# Mutating a nanobody against a bacterial 4Fe-4S dicluster protein

Target, a bacterial 4Fe-4S dicluster domain-containing protein (possibly one domain of it): MDRSTEPDAPKKTPATIAIREEWCKGCEFCVTYCPREVLAMQGSLAVAVKPEQCTRCQICVWICPDFAIKVT

Starting binder, a 124-residue nanobody: QVQLVESGGGLVQAGGSLRLSCAASRRDDNLILMAWFRQAPGKEREFVAKIIVKPGVTTYGDSVKGRFTISRDNAEYLVYLQMDSLKPEDTAVYYCAALYREYDGGYRYYFKYWGQGTQVTVSS

Folding the sequences together gives this model.
């Protein structure tokens, strides 16, 4: 694979997705509305399973009824 | 593309009530949630309340919990903010905002559409 054809990745910072597990009530809204399938349910808790696919759209932050998720 | 129009603001005595309305011009399944924000003179804009369109789950800012109620009508074109037990500290311009799932090459936006605001003044 020729590295010269790849995007300039060093200038992008991967998204940090923080989930306050004690606030998460297992409603699954963030999983349902994530357009990149970044989030999944692990038992009754939302977790980030594909954080590298996050576009920082902030939908999960605002869709969470308890404000349990932050994306930076 | 989408117009949000607030109404129902005005002058009220402390302890009184007002009901704000927000009408969205576009109805479609890409509307994810609607929210109310407020901004008092010299202060940052503050989250007041939000409602997730389906299934209608609501969330409130700490300063208004128990006093304000956000709701939608069955037509899903109108969002209301019932404001009870009003205090002078509630004086602000109230803004309706909508979060749509928008695509123009895969991008999504924070609250892309905002109303012009409606003044609420609570006198002591």
């Amino acid at each position: 694979m020729d590295r010269s054809t790849e995007p300039d990745a060093p200038k992008k910072t991967p998204a940090t997705i923080a989930i306050r597990e004690e606030w998460c009530k297992g409603c699954e809204f963030c999983v349902t509305y994530c357009p990149r399938e970044v989030l999944a349910m692990q038992g009754s808790l939302a977790v980030a399973v594909k954080p590298e696919q996050c576009t920082r759209c902030q939908i999960c932050v605002w869709i969470c009824p308890d404000f349990a998720i932050k994306v930076t | 593309q989408v117009q949000l129009v607030e109404s129902g603001g005005g002058l009220v005595q402390a302890g009184g009530s007002l009901r704000l309305s927000c009408a969205a011009s576009r109805r479609d399944d890409n509307l994810i949630l609607m929210a109310w924000f407020r901004q008092a003179p010299g202060k940052e804009r503050e989250f007041v309340a939000k409602i997730i369109v389906k299934p209608g789950v609501t969330t409130y800012g700490d300063s208004v919990k128990g006093r304000f109620t956000i709701s939608r009508d069955n037509a899903e074109y109108l969002v209301y903010l019932q404001m009870d037990s009003l205090k002078p500290e509630d004086t602000a311009v109230y803004y309706c905002a909508a979060l749509y799932r928008e695509y123009d090459g895969g991008y999504r936006y924070y609250f892309k559409y905002w109303g012009q605001g409606t003044q609420v003044t609570v006198s002591s």

The site combined the target's helical residues Phe29, Tyr33, Ile59, Trp62 and Ile63 with loop residues including Pro65 and Phe67. The starting nanobody met this largely hydrophobic surface with its three binding loops (CDR1, CDR2 and CDR3) and framework residues Phe37 and Phe47. Numbering ran sequentially along each chain, without an antibody scheme.

Every structure and binding effect described here was computed, and none was measured. Each variant was made from the running best and compared with it.

## Tyrosine 109 to tryptophan, tyrosine 110 to lysine

This variant changed tyrosine 109 to tryptophan and tyrosine 110 to lysine, and was predicted to destabilize binding. Both CDR3 tyrosines had only grazed the target's Cys57. The variant could not be placed reliably on the target, so neither the added bulk nor the new charge could be singled out. The starting design remained the running best.

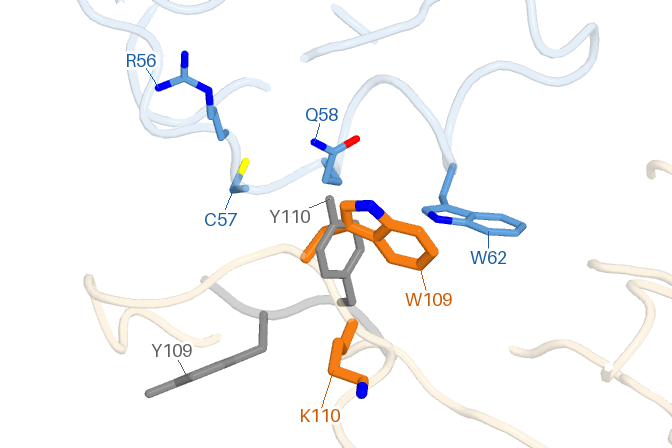
Tyrosine 109 to tryptophan and tyrosine 110 to lysine, overlaid on the earlier pose near target Cys57 and Trp62, with old side chains gray, new ones orange and target residues blue. Here and below, any dashes link polar atoms that lie close in one sampled model; a bond that most other predictions lack is treated as absent in the text.

## Leucine 99 to isoleucine, tyrosine 110 to valine

Changing leucine 99 to isoleucine and tyrosine 110 to valine seemed to help binding in the prediction. In CDR3, Leu99 had just brushed the target's Trp62, and Tyr110 its Cys57. Now Ile99 rested against target Ile59 and Val110 against Gln58 and Trp62, although binder Leu33 lost touch with Trp62. Compact, branched side chains may have fitted this surface more closely. Both mutations were carried forward, their separate contributions unknown.

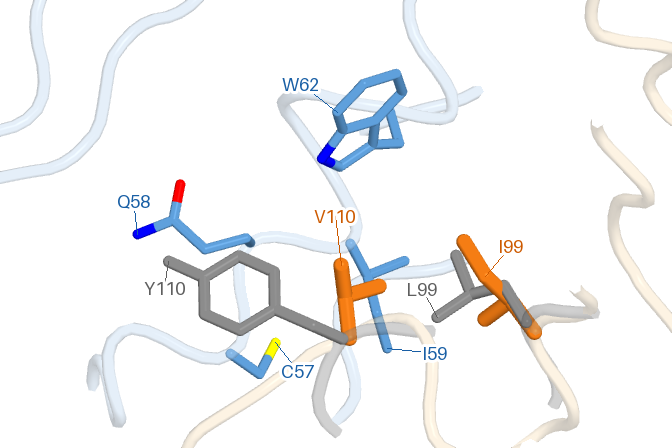
Leucine 99 to isoleucine and tyrosine 110 to valine, beside target Cys57, Gln58, Ile59 and Trp62.

## Valine 57 to tryptophan

Valine 57 to tryptophan rendered the binder less potent in the model. This CDR2 valine had sat against the target's Phe29 and Pro65, and its replacement left the binding arrangement uncertain. The large indole ring probably needed more room than that spot offered, and valine was kept.

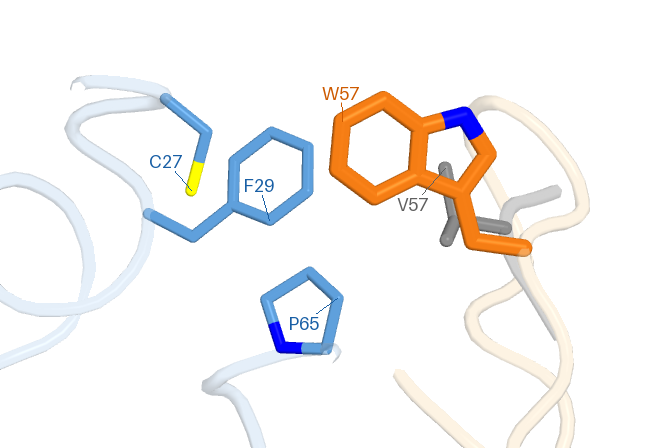
Valine 57 to tryptophan, near target Phe29 and Pro65.

## Lysine 112 to leucine

For lysine 112 to leucine, the computed verdict was strongly destabilizing for binding. Lys112, in CDR3, had no consistent contact with the target at this stage, yet the variant had no dependable pose. The contacts did not explain the loss, and lysine stayed.

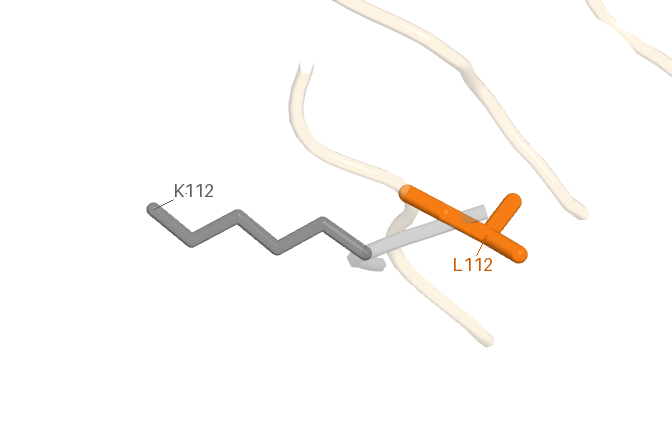
Lysine 112 to leucine, overlaid on the earlier pose, with no target residue near enough to draw.

## Leucine 33 to proline

Leucine 33 to proline was expected to hurt binding badly and was dropped. The CDR1 leucine had leaned on the target's Ile63, whereas the proline variant found no clear placement. Proline has less reach and restricts the backbone, and either could have disturbed the fit.

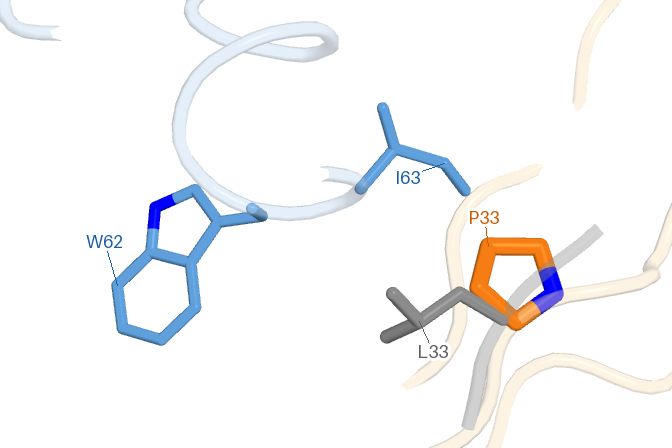
Leucine 33 to proline, overlaid on the earlier pose beside target Trp62 and Ile63.

## Threonine 59 to asparagine, valine 110 to glycine

Together, threonine 59 to asparagine and valine 110 to glycine lowered the predicted potency. Thr59 in CDR2 had hydrogen-bonded to the backbone of target Pro65 and touched Phe67, while Val110 had covered target Gln58 and Trp62. No trustworthy complex emerged. Altered hydrogen-bond geometry or the missing valine side chain could have been responsible, and neither mutation was kept.

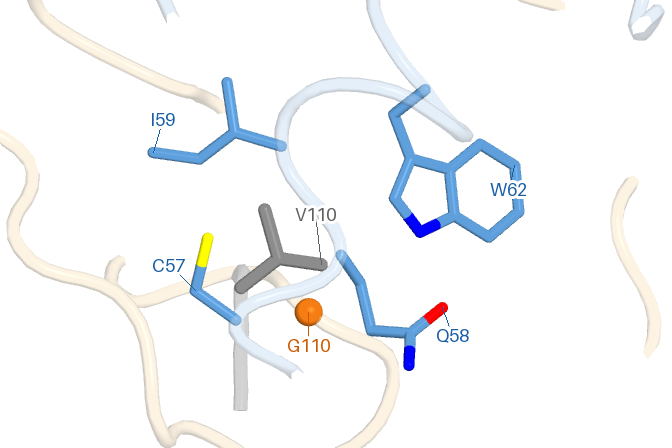
Valine 110 to glycine, near target Gln58, Ile59 and Trp62.

## Tyrosine 107 to tryptophan

Tyrosine 107 to tryptophan came out roughly neutral for predicted binding. The CDR3 tyrosine had skimmed the target's Cys57, and tryptophan likewise only skimmed Thr55 and Cys57. Apparently there was room for a larger ring but little for it to grip. The running best was unchanged.

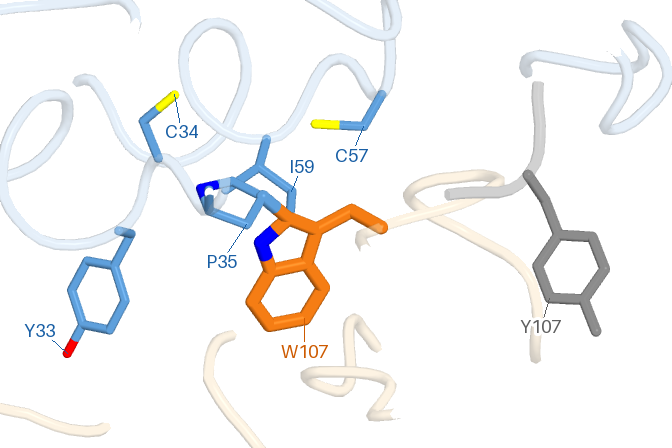
Tyrosine 107 to tryptophan, near target Pro35, Cys57 and Ile59.

## Isoleucine 32 to asparagine

In the model, isoleucine 32 to asparagine appeared to hurt binding severely. Ile32 in CDR1 had nestled against the target's Tyr33 and Ile63, and without it the pose became unreliable. A polar amide was probably a poor partner for these ring and hydrocarbon surfaces. Isoleucine was retained.

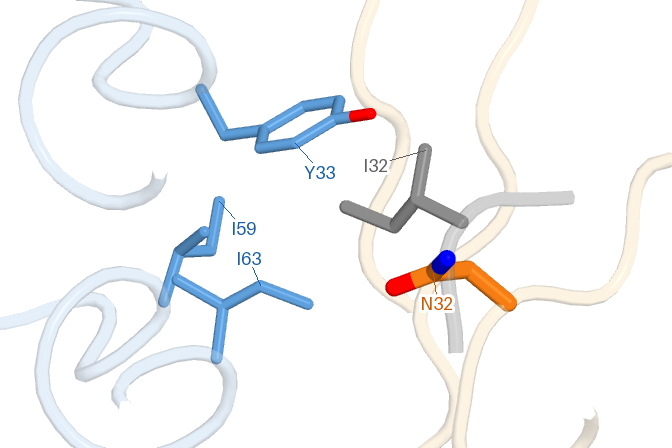
Isoleucine 32 to asparagine, beside target Tyr33, Ile59 and Ile63.

## Leucine 33 to phenylalanine

Leucine 33 to phenylalanine made the binder far less potent in the prediction and was discarded. Leucine's contact with target Ile63 gave way to an unresolved binding arrangement. Since phenylalanine is also hydrophobic, the result suggested that this CDR1 position depended on size and shape too.

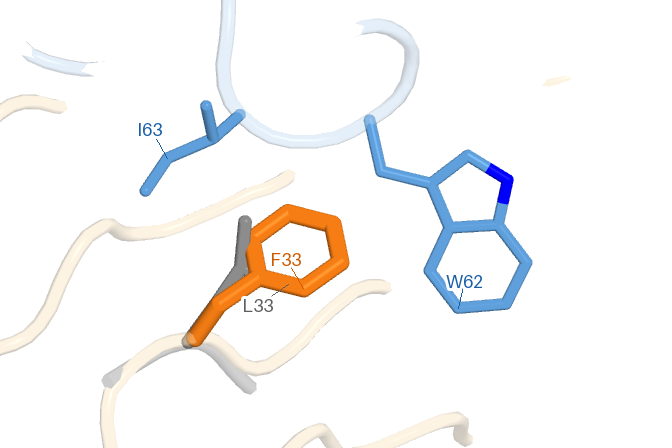
Leucine 33 to phenylalanine, beside target Trp62 and Ile63.

## Isoleucine 99 to glutamine, phenylalanine 111 to isoleucine

The variant combining isoleucine 99 to glutamine with phenylalanine 111 to isoleucine was computed to be strongly destabilizing for binding. These CDR3 residues had contacted the target's Ile59 and Trp62, respectively, and the variant lacked a credible pose. Polar glutamine may have suited target Ile59 poorly, but the pairing left the cause open. Both mutations were dropped.

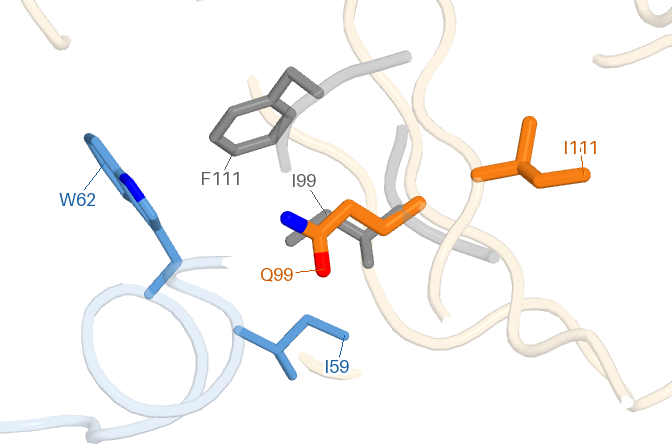
Isoleucine 99 to glutamine and phenylalanine 111 to isoleucine, overlaid on the earlier pose near target Ile59 and Trp62.

## Phenylalanine 111 to leucine

Phenylalanine 111 to leucine looked helpful for modelled binding and became the running best. Phe111 had pressed against the target's Trp62, but Leu111 made no lasting target contact, and the pose shifted. Binder Leu33 and Lys50 gained packing against Trp62, and Ile32 reached target Ile59.

In exchange, binder Phe47 left target Trp62, Lys50 left Phe67, and Ile52 left Pro65. The benefit was probably indirect, with removal of the ring letting the nanobody settle differently.

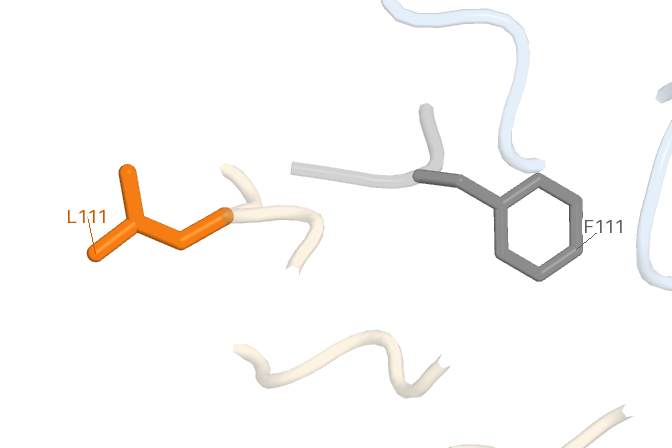
Phenylalanine 111 to leucine in the new pose, with no target residue near enough to draw.

## Proline 55 to tyrosine

Proline 55 to tyrosine rendered the binder more potent in the prediction. The CDR2 proline had touched only the target's Phe29, whereas tyrosine lay against both Phe29 and Tyr33. Binder Ile32 lost its contact with target Ile59, and binder Lys54 lost its backbone hydrogen bond to Tyr33. Broader aromatic packing plausibly outweighed those losses, and the variant became the running best.

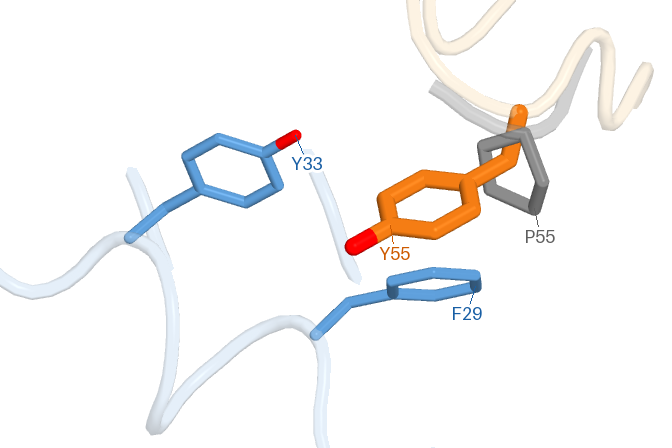
Proline 55 to tyrosine, beside target Phe29 and Tyr33.

## Leucine 33 to tryptophan, tyrosine 107 to valine

For leucine 33 to tryptophan with tyrosine 107 to valine, the predicted verdict was a large destabilization of binding. By now Leu33 lay against target Trp62 and Ile63, and Tyr107 against target Arg36. The variant had no convincing placement and was set aside. Crowding at position 33 would have matched the phenylalanine result, but losing the ring at 107 may also have mattered.

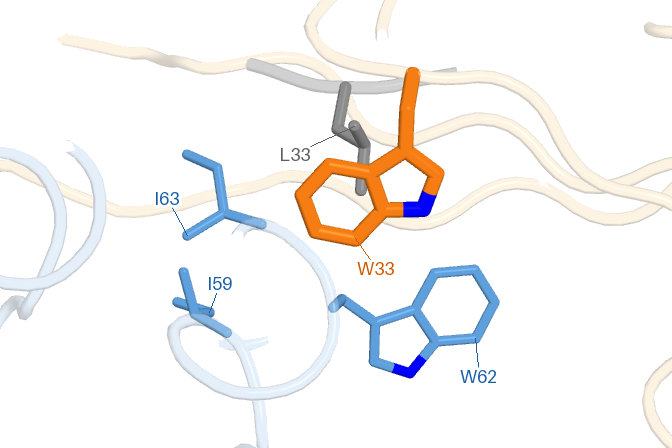
Leucine 33 to tryptophan, near target Ile59, Trp62 and Ile63.

## Lysine 50 to aspartate

Lysine 50 to aspartate was expected to hurt binding greatly. Lys50 in CDR2 had hydrogen-bonded to the backbone of target Trp62 and Cys64 while packing against Trp62. Aspartate kept only a glancing contact with Trp62. Short and negatively charged, it presumably could neither reach the backbone carbonyls nor donate hydrogen bonds to them. Lysine stayed.

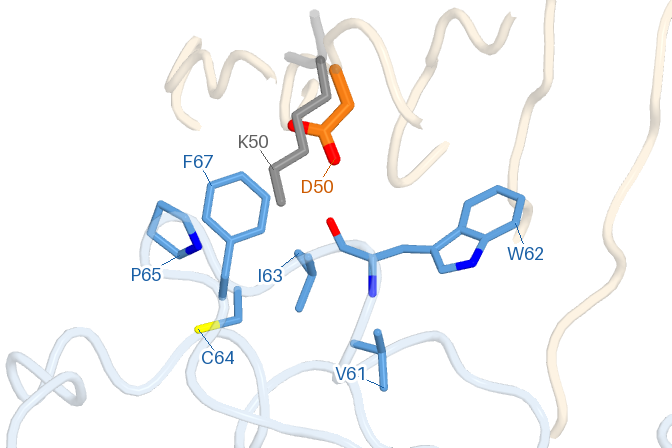
Lysine 50 to aspartate, near target Trp62, Cys64 and Phe67.

## Leucine 33 to arginine

Leucine 33 to arginine left the binder much less potent in the model and was not kept. Leucine had fitted against target Trp62 and Ile63, while the arginine variant could not be positioned with confidence. A long, charged side chain was probably hard to accommodate against this nonpolar patch.

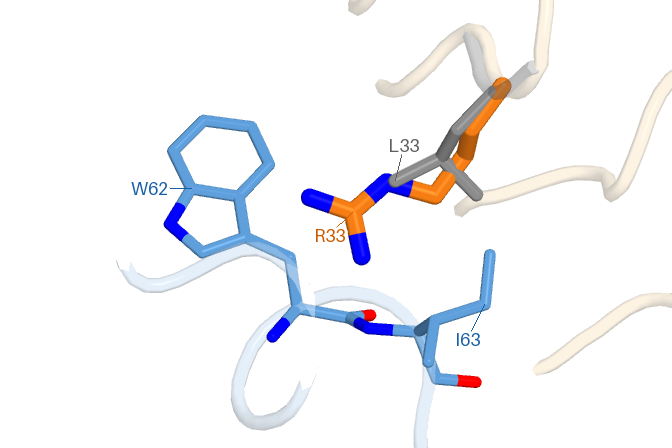
Leucine 33 to arginine, overlaid on the earlier pose beside target Trp62 and Ile63.

## Isoleucine 52 to aspartate

Isoleucine 52 to aspartate was predicted to be highly destabilizing for binding. The CDR2 isoleucine had bridged the target's Phe29 and Ile63, and no well-defined pose survived the mutation. Burying a carboxylate there would likely have cost it water without supplying a polar partner. Isoleucine remained.

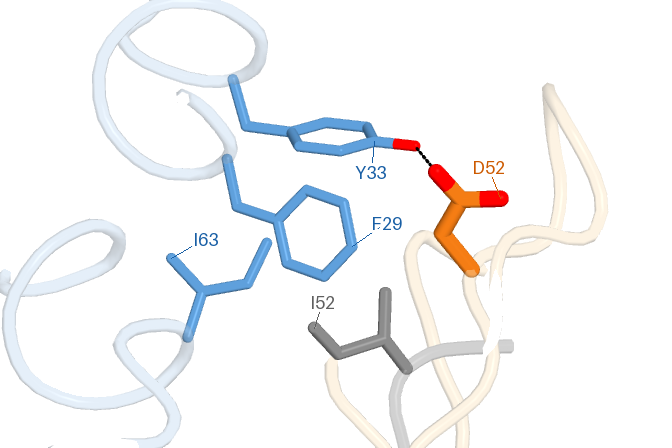
Isoleucine 52 to aspartate, near target Phe29, Tyr33 and Ile63.

## Arginine 108 to phenylalanine

Arginine 108 to phenylalanine seemed to hurt computed binding substantially. Arg108 in CDR3 had lain against target Pro35, hydrogen-bonded to its backbone and formed a salt bridge with Glu37. Phenylalanine preserved only the packing. Binder Arg101 gained contact with target Tyr33, while Tyr107 lost Arg36. The polar interactions appeared to be what made arginine valuable, and it was retained.

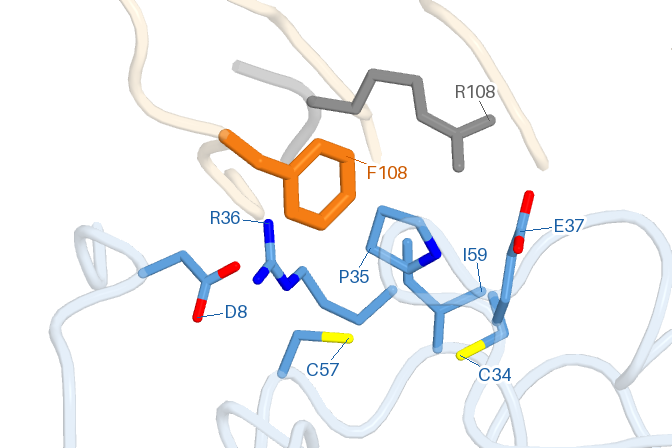
Arginine 108 to phenylalanine, beside target Pro35, Arg36 and Glu37.

## Tyrosine 107 to arginine, leucine 111 to alanine

Tyrosine 107 to arginine with leucine 111 to alanine sharply reduced the predicted potency. Where tyrosine had packed against target Arg36, arginine brought like charges together, and binder Arg108 lost its hydrogen bond to the backbone of target Pro35. Neither leucine nor alanine at 111 touched the target steadily. Repulsion was a plausible cause, though an indirect effect of alanine could not be excluded. The pair was dropped.

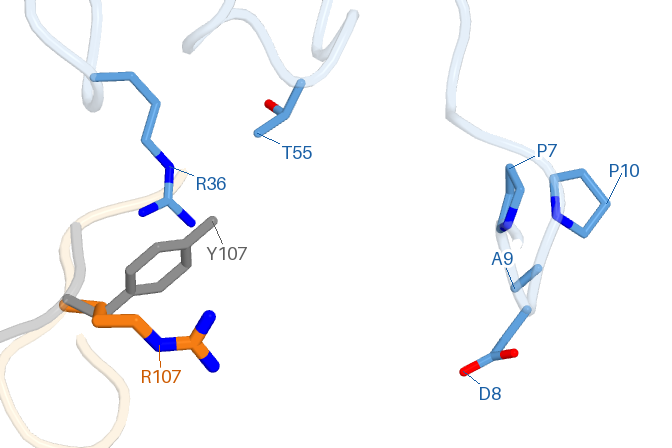
Tyrosine 107 to arginine, near target Asp8, Arg36 and Thr55.

## Valine 110 to alanine

For valine 110 to alanine, the model's verdict was strongly destabilizing for binding. Val110 had by this point contacted both Cys57 and Ile59 of the target, whereas alanine reached only Ile59. A lone methyl group was probably too small to fill the space, and valine was kept.

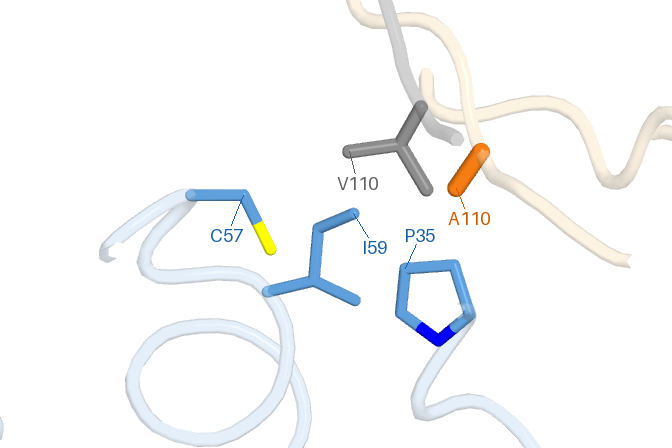
Valine 110 to alanine, near target Pro35, Cys57 and Ile59.

## The final design

The overall best carried proline 55 to tyrosine, leucine 99 to isoleucine, tyrosine 110 to valine and phenylalanine 111 to leucine. It was predicted to bind far better than the start, with moderate confidence in the modelled interface.

Final sequence: QVQLVESGGGLVQAGGSLRLSCAASRRDDNLILMAWFRQAPGKEREFVAKIIVKYGVTTYGDSVKGRFTISRDNAEYLVYLQMDSLKPEDTAVYYCAAIYREYDGGYRYVLKYWGQGTQVTVSS

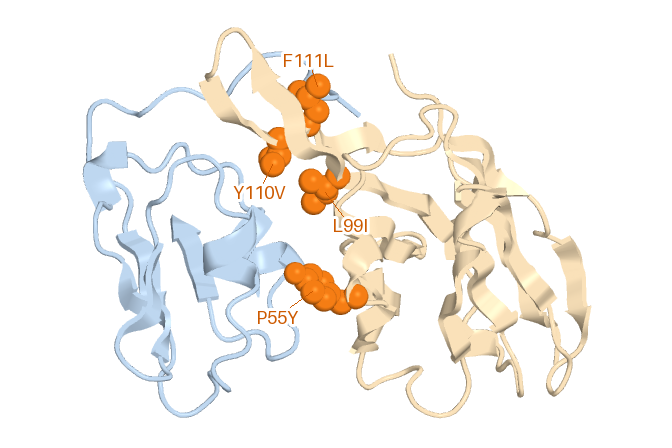
The final complex, with the target pale blue, the binder pale orange and side chains that differ from the start as orange spheres.

## What the target wanted from a binder

The predictions favored close hydrophobic packing around the target's Ile59, Trp62 and Ile63. Binder Leu33 and Ile99 supplied it, framework Phe37 and Trp114 also met Trp62, and Val110 covered target Cys57 and Ile59. At the target's Phe29 and Tyr33, they favored aromatic Tyr55 alongside aliphatic Ile32, Ile52 and Val57. Leucine was preferred to phenylalanine at binder position 111, apparently through its effect on the pose.

Positive charge was favored where it had polar partners. Binder Lys50 bonded to the backbone of target Trp62 and Cys64, and Arg108 engaged the Pro35 backbone and Glu37. In the final model, binder Lys112 also bonded to the target's Cys57 backbone and touched Trp62, a possible clue to its earlier sensitivity.

The predictions argued against polar or charged replacements at binder positions 32, 33 and 52, large rings at 33 and 57, proline at 33, shrinking Val110, and giving up the positive side chains at 50, 108 and 112. Less certainly, they favored keeping an aromatic residue at 107 over placing a positive charge beside the target's Arg36.